A phenylalanine on one helix of the target, a bacterial DUF3703 domain-containing protein, was the landmark of this binding site. Around it lay leucines, methionines and more phenylalanines, with arginines toward one end.

The target sequence: MATLFLPAVLRPPYYAELAAARAAYLRQEPATAFHHLERAHVLGQRWAFPHTQVHLLMLRHGLRIGSRREVLGQIPRVMLGFLGSLVGRVPIGNTGGANVPAEQPMPIPADLEAWLRLD

The starting minibinder, 90 residues long: MMTKAERRFERAVLRIVIILHFLMARRAIKALDPDFFEPDNPDFQEFKRYMRDLAAQYLIPDPSDPDYEEAVEEFYGDFLPLLDRLLEDA

This is the structural model for those sequences.
């Protein structure tokens, strides 16, 4: 299905953000790590698999920092994010954290927008 | 810093969410593409890789983690066989 898999052009920036998040967790900088997860969410949200991958990483973030809001907010986002991407109904530019409304479209940072235009 | 009990709880929660995700994804994909789970469908083979990689990414900690050996034993001894059975029955 065309809505499942991250397009090849977006794989370098998407996985670079995930790697940066991992590196930030190893440095014990969870806020920096979450910012990279937000950027990965913007890049991957249109495809069900990467969209779900980021929400699971955000759920793990919530568990690690002890945020009840993030944990409880991410569980439905894992499920509904997958379904939204599968049927092509996602709020473009949403950063994915429980700190923003799940349905809110948001402005896309210019560097990420440049990548998304190449798709 | 997380305690050992908190790290075990994290893995337990993640295991449950991964299984719930599989069950929901299977149902949703079948509704949209009834032939998706045919054994020789390349997209189904990629879905199996996706589910296994997802599970490994979240349930196997960094090698420096004090729980590494326990988590690896739990994943390969218990969770992955369960996931493989679910994938074979998809």
């Amino acid at each position: 299905m065309a809505t499942l898999f991250l397009p090849a052009v977006l794989r370098p920036p998407y996985y670079a953000e995930l790697a940066a998040a991992r590196a930030a967790y190893l440095r014990q900088e969870p806020a920096t790590a979450f910012h990279h997860l937000e950027r990965a969410h913007v890049l991957g949200q249109r495809w069900a698999f990467p969209h779900t991958q980021v929400h699971l990483l955000m759920l793990r973030h919530g568990l690690r920092i002890g945020s009840r809001r993030e944990v409880l907010g991410q569980i439905p986002r894992v499920m509904l994010g997958f379904l939204g991407s599968l049927v092509g109904r996602v709020p473009i530019g949403n950063t994915g954290g429980a700190n923003v409304p799940a349905e809110q479209p948001m402005p896309i940072p210019a560097d990420l927008e440049a990548w998304l235009r190449l798709d | 810093m997380m305690t050992k009990a908190e790290r075990r709880f994290e893995r337990a929660v993640l295991r449950i969410v991964i299984i719930l995700h599989f069950l929901m994804a299977r149902r949703a994909i079948k509704a949209l593409d009834p032939d998706f789970f045919e054994p020789d469908n390349p997209d189904f083979q990629e879905f199996k890789r996706y589910m296994r990689d997802l599970a490994a990414q979240y349930l196997i900690p960094d090698p420096s983690d004090p729980d590494y050996e326990e988590a690896v034993e739990e994943f390969y001894g218990d969770f992955l066989p369960l996931l493989d059975r679910l994938l074979e029955d998809a």

That landmark, target Phe82, met the binder's first helix, while the second helix covered target Phe49, Gln53 and Leu57. Every structure and outcome here came from computational prediction, with nothing measured in an assay. Each design added binder mutations to the baseline, meaning the best design so far.

## Design 1: positions 33 and 50

The mutations p.Asp33Ile and p.Tyr50Trp changed a loop residue beside target Met1 and a second-helix residue against target Phe49. The ranking hardly moved, so the baseline stayed. Both contacts survived and the isoleucine also reached target Leu4, suggesting room for these replacements together.

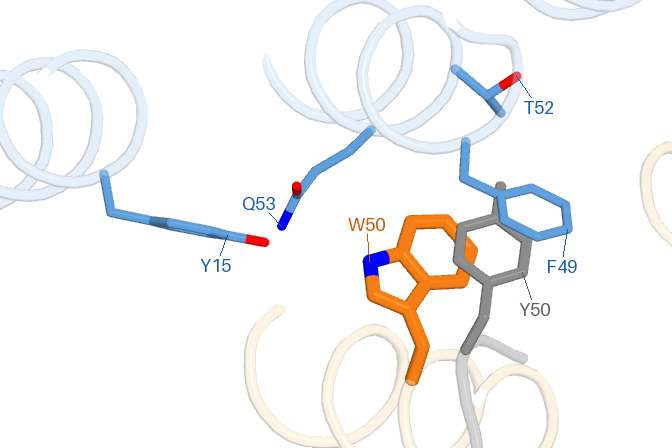
The mutation p.Tyr50Trp, with the old side chain gray, the new one orange, and target Tyr15, Phe49, Thr52 and Gln53 blue. In every panel, a dashed line is a polar contact in that particular model; the text follows the consensus of the predictions, so the two can differ.

## Design 2: position 50

With p.Tyr50Asn, the ring against target Phe49 became a small amide. The predicted effect was strongly negative. Asparagine touched target Phe5 and Phe49, but probably could not replace a broad aromatic surface.

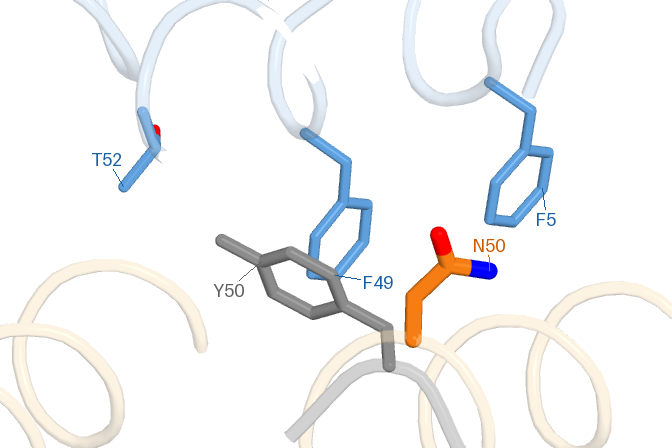
The mutation p.Tyr50Asn near target Phe5, Phe49 and Thr52.

## Design 3: positions 17 and 54

Next, p.Val17Leu enlarged a first-helix contact with target Leu56 and Leu59, and p.Leu54Phe a second-helix contact with target Gln53 and Leu56. The pair ranked worse. Phenylalanine added target Thr52, but binder Tyr58 lost its hydrogen bond to the target Leu57 backbone. Extra bulk at either position may have shifted the helices.

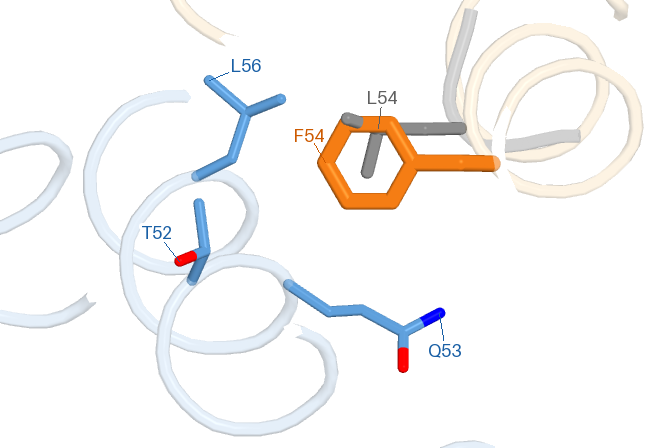
The mutation p.Leu54Phe beside target Thr52, Gln53 and Leu56.

## Design 4: position 25

In the first helix, p.Ala25Val replaced an alanine resting against target Phe82. This was predicted to impair binding severely. Valine kept the contact, but its branched side chain probably crowded the ring, and it also suits helices less well.

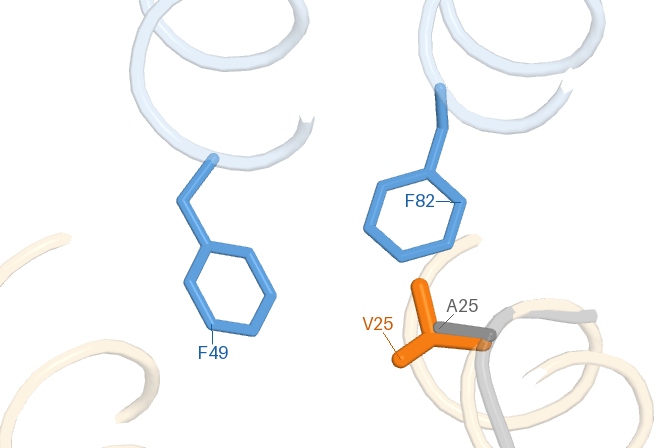
The mutation p.Ala25Val with target Phe49 and Phe82.

## Design 5: position 33

The loop aspartate beside target Met1 changed alone in p.Asp33Val. The design underperformed in silico. Valine still touched that methionine, while binder Leu32 lost it. The same loss had accompanied the neutral first design, so the contacts left this result unexplained.

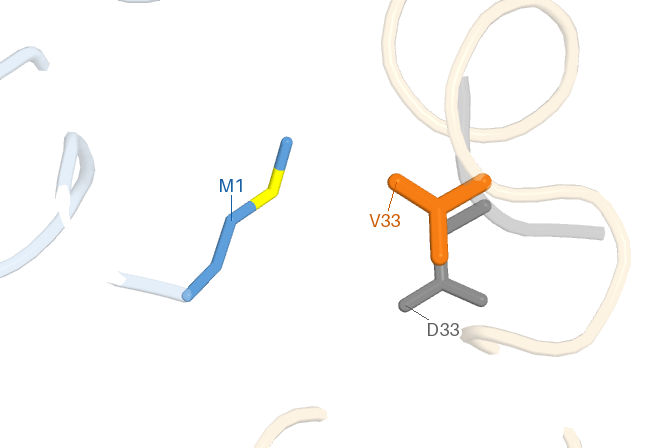
The mutation p.Asp33Val next to target Met1.

## Design 6: positions 57 and 89

Here p.Gln57Tyr replaced a second-helix residue hydrogen-bonded to target Gln53 and, through its backbone, Arg60, while p.Asp89Asn changed a third-helix residue with no lasting target contact. The design ranked better and became the baseline. Tyrosine kept the backbone bond, lay against target Leu57 and hydrogen-bonded to the target Leu18 backbone. Binder Glu46 gained a salt bridge to target Arg11, and binder Tyr50 a hydrogen bond to the target Phe49 backbone. The longer reach at position 57 may have helped, though neither mutation was tested alone.

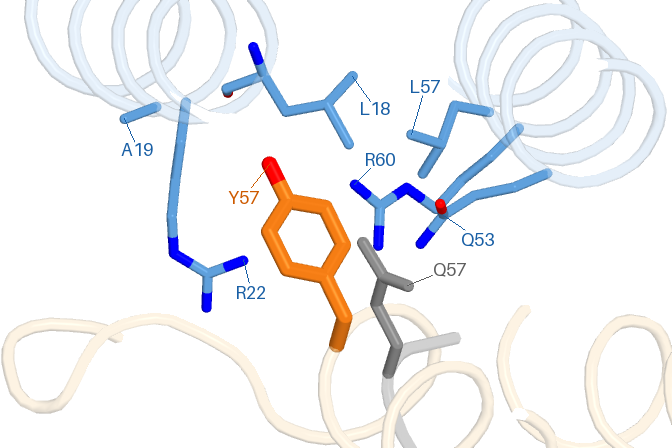
The mutation p.Gln57Tyr among target Leu18, Gln53, Leu57 and Arg60.

## Design 7: positions 29 and 46

In the first helix, p.Ile29Gln altered a contact with target Leu4, Phe49 and Phe82; in the second, p.Glu46Ile altered one with target Phe5 and Arg11. Their predicted effect was negative. Glutamine only grazed target Leu4 and Leu86, and isoleucine kept target Phe5 without the salt bridge. Either lost packing or lost charge could have been responsible.

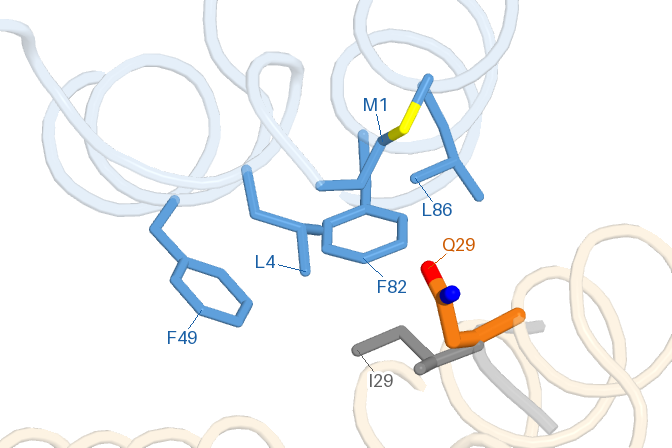
The mutation p.Ile29Gln amid target Leu4, Phe49, Phe82 and Leu86.

## Design 8: position 50

The mutation p.Tyr50Phe removed only the hydroxyl bonded to the target Phe49 backbone. It ranked far worse, and the binder could not be placed reliably. Alongside the tryptophan and asparagine results, this suggested a need for both a large ring and a hydrogen-bond donor, although no such bond had appeared for tryptophan.

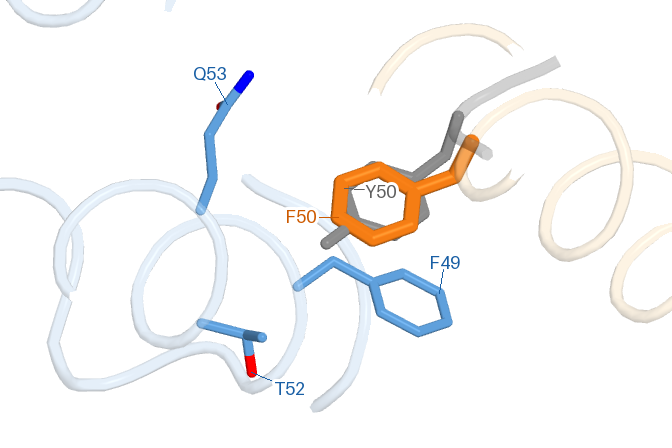
The mutation p.Tyr50Phe with target Phe49, Thr52 and Gln53.

## Design 9: position 43

With p.Asp43Ser, the second helix gave up an aspartate that touched target Phe5 and hydrogen-bonded to the target Met1 backbone. The change was predicted to impair binding. Serine made no persistent contact, probably being too short to hold the target's amino-terminal loop.

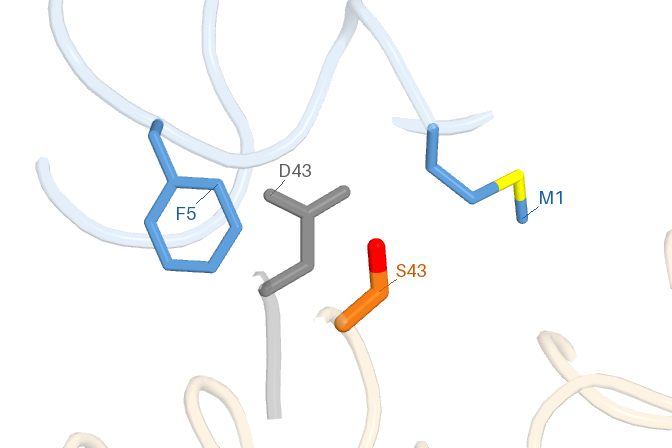
The mutation p.Asp43Ser near target Met1 and Phe5.

## Design 10: position 46

Then p.Glu46Asp shortened the glutamate that lay on target Phe5 and paired with target Arg11. It underperformed badly in silico. No dependable arrangement of the complex emerged, so contacts offered no explanation. With the charge unchanged, shorter reach or aspartate's weaker preference for helices may have mattered.

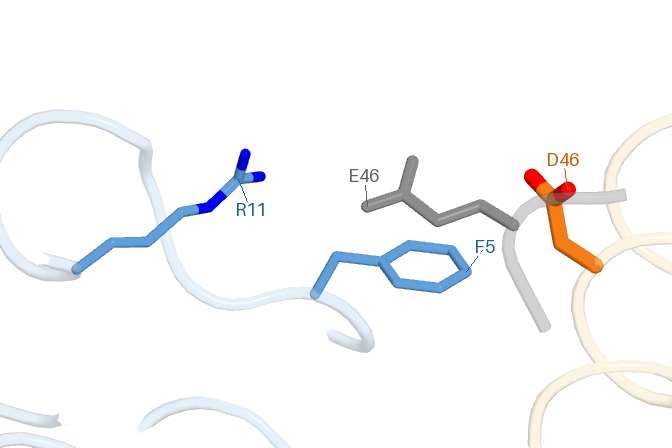
The mutation p.Glu46Asp with target Phe5 and Arg11.

## Design 11: positions 21 and 36

The mutation p.His21Ile replaced a first-helix ring against target Thr52, Leu56 and Phe82, and p.Phe36Asp a loop ring against target Leu4. The predicted effect was sharply negative, and the binder's placement became uncertain. Losing either ring, or putting charge beside a leucine, might have been the cause.

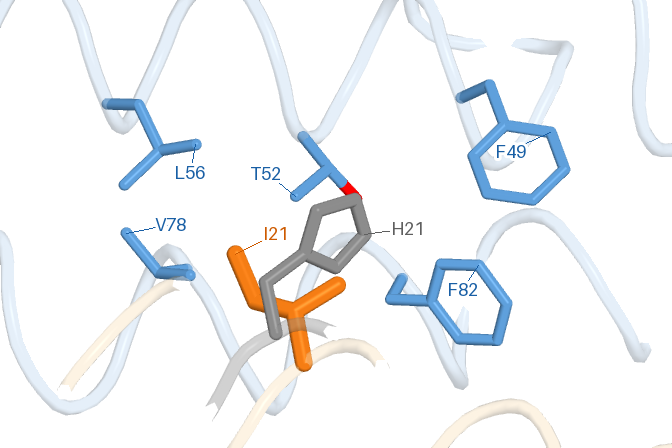
The mutation p.His21Ile with target Thr52, Leu56 and Phe82.

## Design 12: position 58

In the second helix, p.Tyr58Leu replaced a tyrosine that touched target Leu56, Leu57 and Arg60 and hydrogen-bonded to the target Leu56 backbone. It outperformed the baseline in silico by a wide margin and was carried forward. Leucine retained both target leucines and a bond from its own backbone to target Arg60. Binder Glu10 gained contacts with target Arg60 and Leu63, although binder Glu46 lost its salt bridge. A compact, nonpolar side chain probably seated better among the leucines.

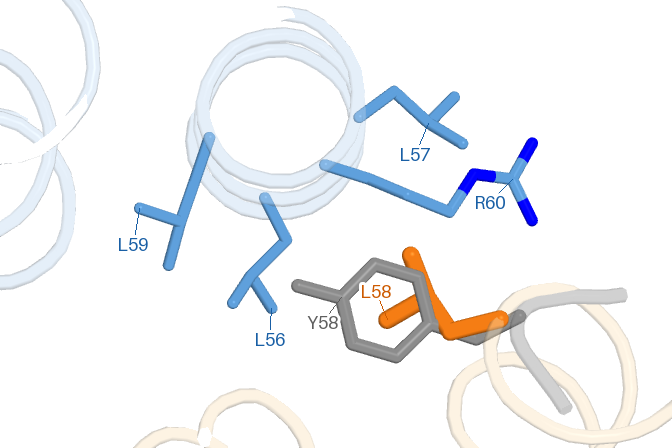
The mutation p.Tyr58Leu beside target Leu56, Leu57, Leu59 and Arg60.

## Design 13: positions 24 and 57

Next, p.Met24Leu changed a first-helix contact with target Met79, Phe82 and Leu83, while p.Tyr57Gln reverted the tyrosine reaching target Leu18 and Leu57. The predicted effect was positive, making this the baseline. Leucine kept methionine's partners, glutamine recovered its hydrogen bond to target Gln53, and binder Tyr50 again bonded to the target Phe49 backbone. The less flexible leucine may have helped, or glutamine may have suited its new neighbor, binder Leu58; the pairing left that open.

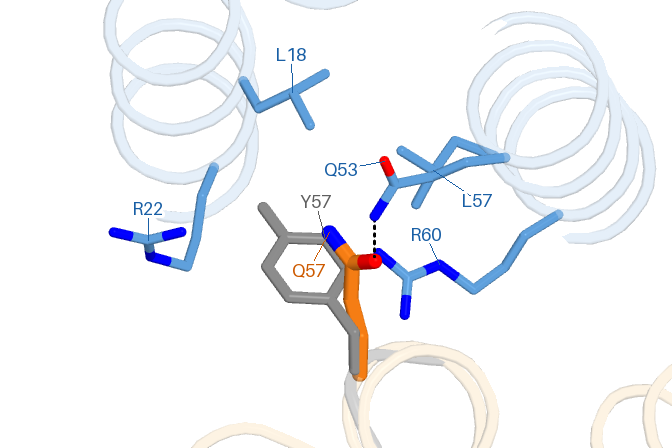
The mutation p.Tyr57Gln among target Leu18, Gln53, Leu57 and Arg60.

## Design 14: positions 14 and 47

Together, p.Leu14Met and p.Phe47Val altered a first-helix contact with target Leu59, Arg60 and Leu63 and a second-helix contact with target Phe49. Predicted binding was essentially unchanged, and neither was kept. Methionine traded target Leu63 for Leu56, and valine touched target Phe5 and Phe49, suggesting some freedom in hydrophobic shape.

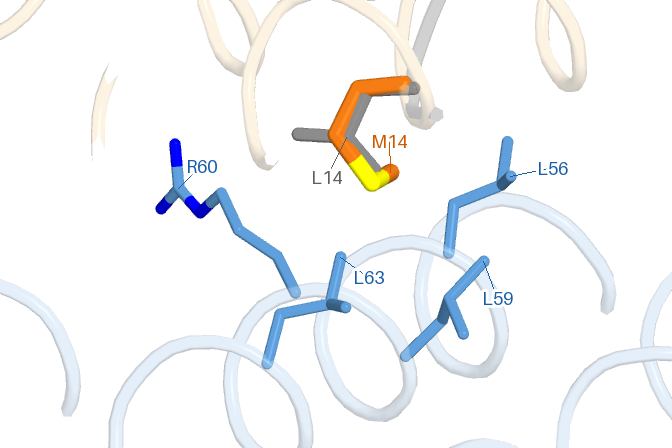
The mutation p.Leu14Met near target Leu56, Leu59, Arg60 and Leu63.

## Design 15: positions 25 and 29

Beside target Phe82, p.Ala25Val returned with p.Ile29Trp, which enlarged a residue touching target Met1, Leu4, Phe49 and Phe82. The combination ranked far worse. Both new residues met target Phe82, and tryptophan gained target Leu86 while losing Met1 and Phe49. Crowding seemed plausible, but valine had already fared poorly alone, so tryptophan's share was unknown.

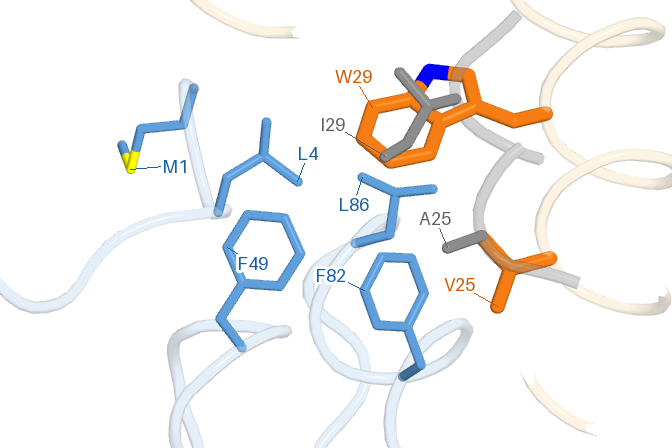
The mutations p.Ile29Trp and p.Ala25Val amid target Leu4, Phe49, Phe82 and Leu86.

## Design 16: positions 10 and 32

Along the first helix, p.Glu10Asp shortened a residue touching target Arg60 and Leu63 and salt-bridged to Arg64, while p.Leu32Thr changed one against target Met1 and Leu86. The predicted effect was neutral, and the baseline stood. Aspartate kept only target Leu63 and threonine had no stable partner, so the lost contacts appeared dispensable.

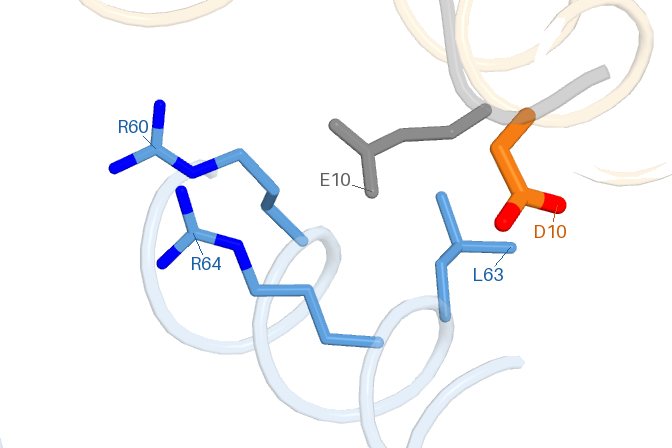
The mutation p.Glu10Asp beside target Arg60, Leu63 and Arg64.

## Design 17: position 54

With p.Leu54Lys, a charge replaced the leucine against target Gln53 and Leu56. This was predicted to impair binding greatly. Lysine lost target Leu56, and binder His21 and Ile29 lost target Phe49. Burying a charge in this largely nonpolar region was probably costly.

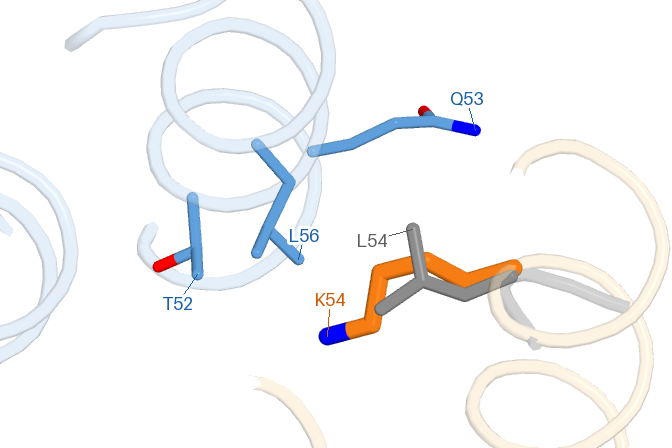
The mutation p.Leu54Lys near target Thr52, Gln53 and Leu56.

## Design 18: positions 17 and 24

Here p.Val17Met lengthened a residue against target Leu56, Leu59 and Val78, and p.Leu24Gln put an amide against target Met79, Phe82 and Leu83. The design ranked about level and was not adopted. Methionine exchanged target Leu56 for Ile75. Glutamine kept leucine's partners and hydrogen-bonded to the target Met79 backbone, perhaps offsetting the cost of its polarity.

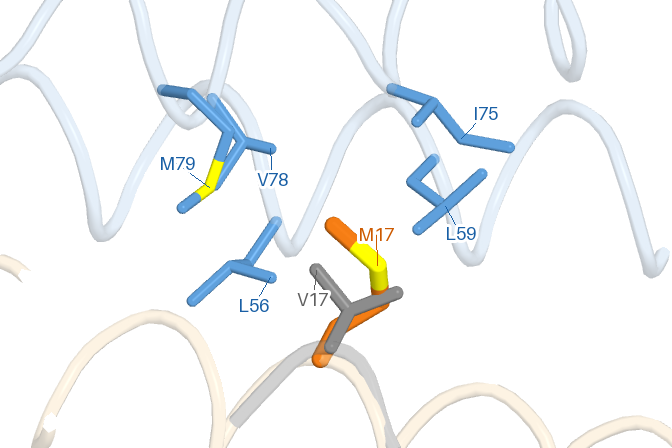
The mutation p.Val17Met among target Leu56, Leu59, Ile75 and Val78.

## Design 19: position 47

The mutation p.Phe47Trp enlarged a ring lying on target Phe49. It roughly matched the baseline in silico without replacing it. Tryptophan held the same contact, as valine had, so size apparently mattered little here.

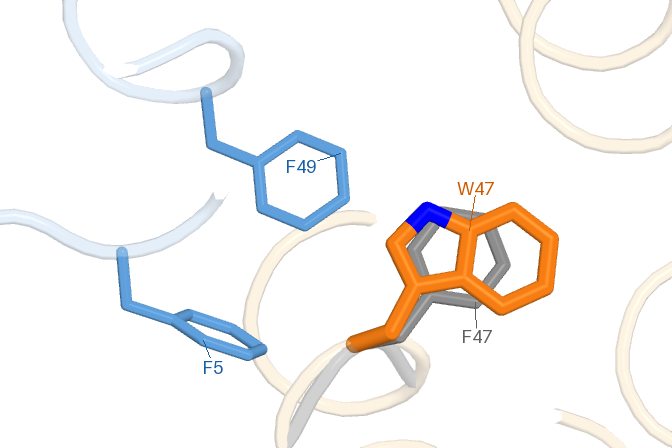
The mutation p.Phe47Trp with target Phe5 and Phe49.

## What the predictions favored

Design 13 was the best overall, ranking far better than the start with a confidently predicted interface. It carried p.Met24Leu, p.Tyr58Leu and p.Asp89Asn, with position 57 back to glutamine.

Its sequence: MMTKAERRFERAVLRIVIILHFLLARRAIKALDPDFFEPDNPDFQEFKRYMRDLAAQLLIPDPSDPDYEEAVEEFYGDFLPLLDRLLENA

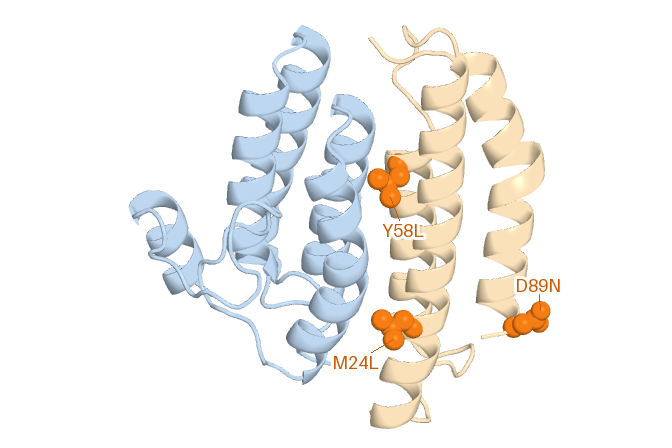
The final complex, with the target pale blue, the binder pale orange and side chains differing from the start as orange spheres.

The predictions favored two binder helices fitted closely over a largely hydrophobic surface. Around target Leu56 and Leu57, they preferred leucine at binder positions 54 and 58, the latter giving the only gain traced to a single mutation. At target Phe49, they favored a large ring with a hydrogen-bond donor, as in binder Tyr50. Near the target's amino terminus, they preferred aspartate at binder position 43 and the longer glutamate at 46.

Against target Phe82, they favored the small binder Ala25. Paired mutations gave weaker support for keeping binder His21, Leu24 and Ile29 there, and Phe36 beside target Leu4. Binder positions 10, 14, 32 and 47 tolerated the replacements tried. The changes to avoid, by these predictions, were branching at binder position 25, valine at 33, shorter side chains at 43 or 46, loss of the ring or its polar group at 50, and a positive charge at 54.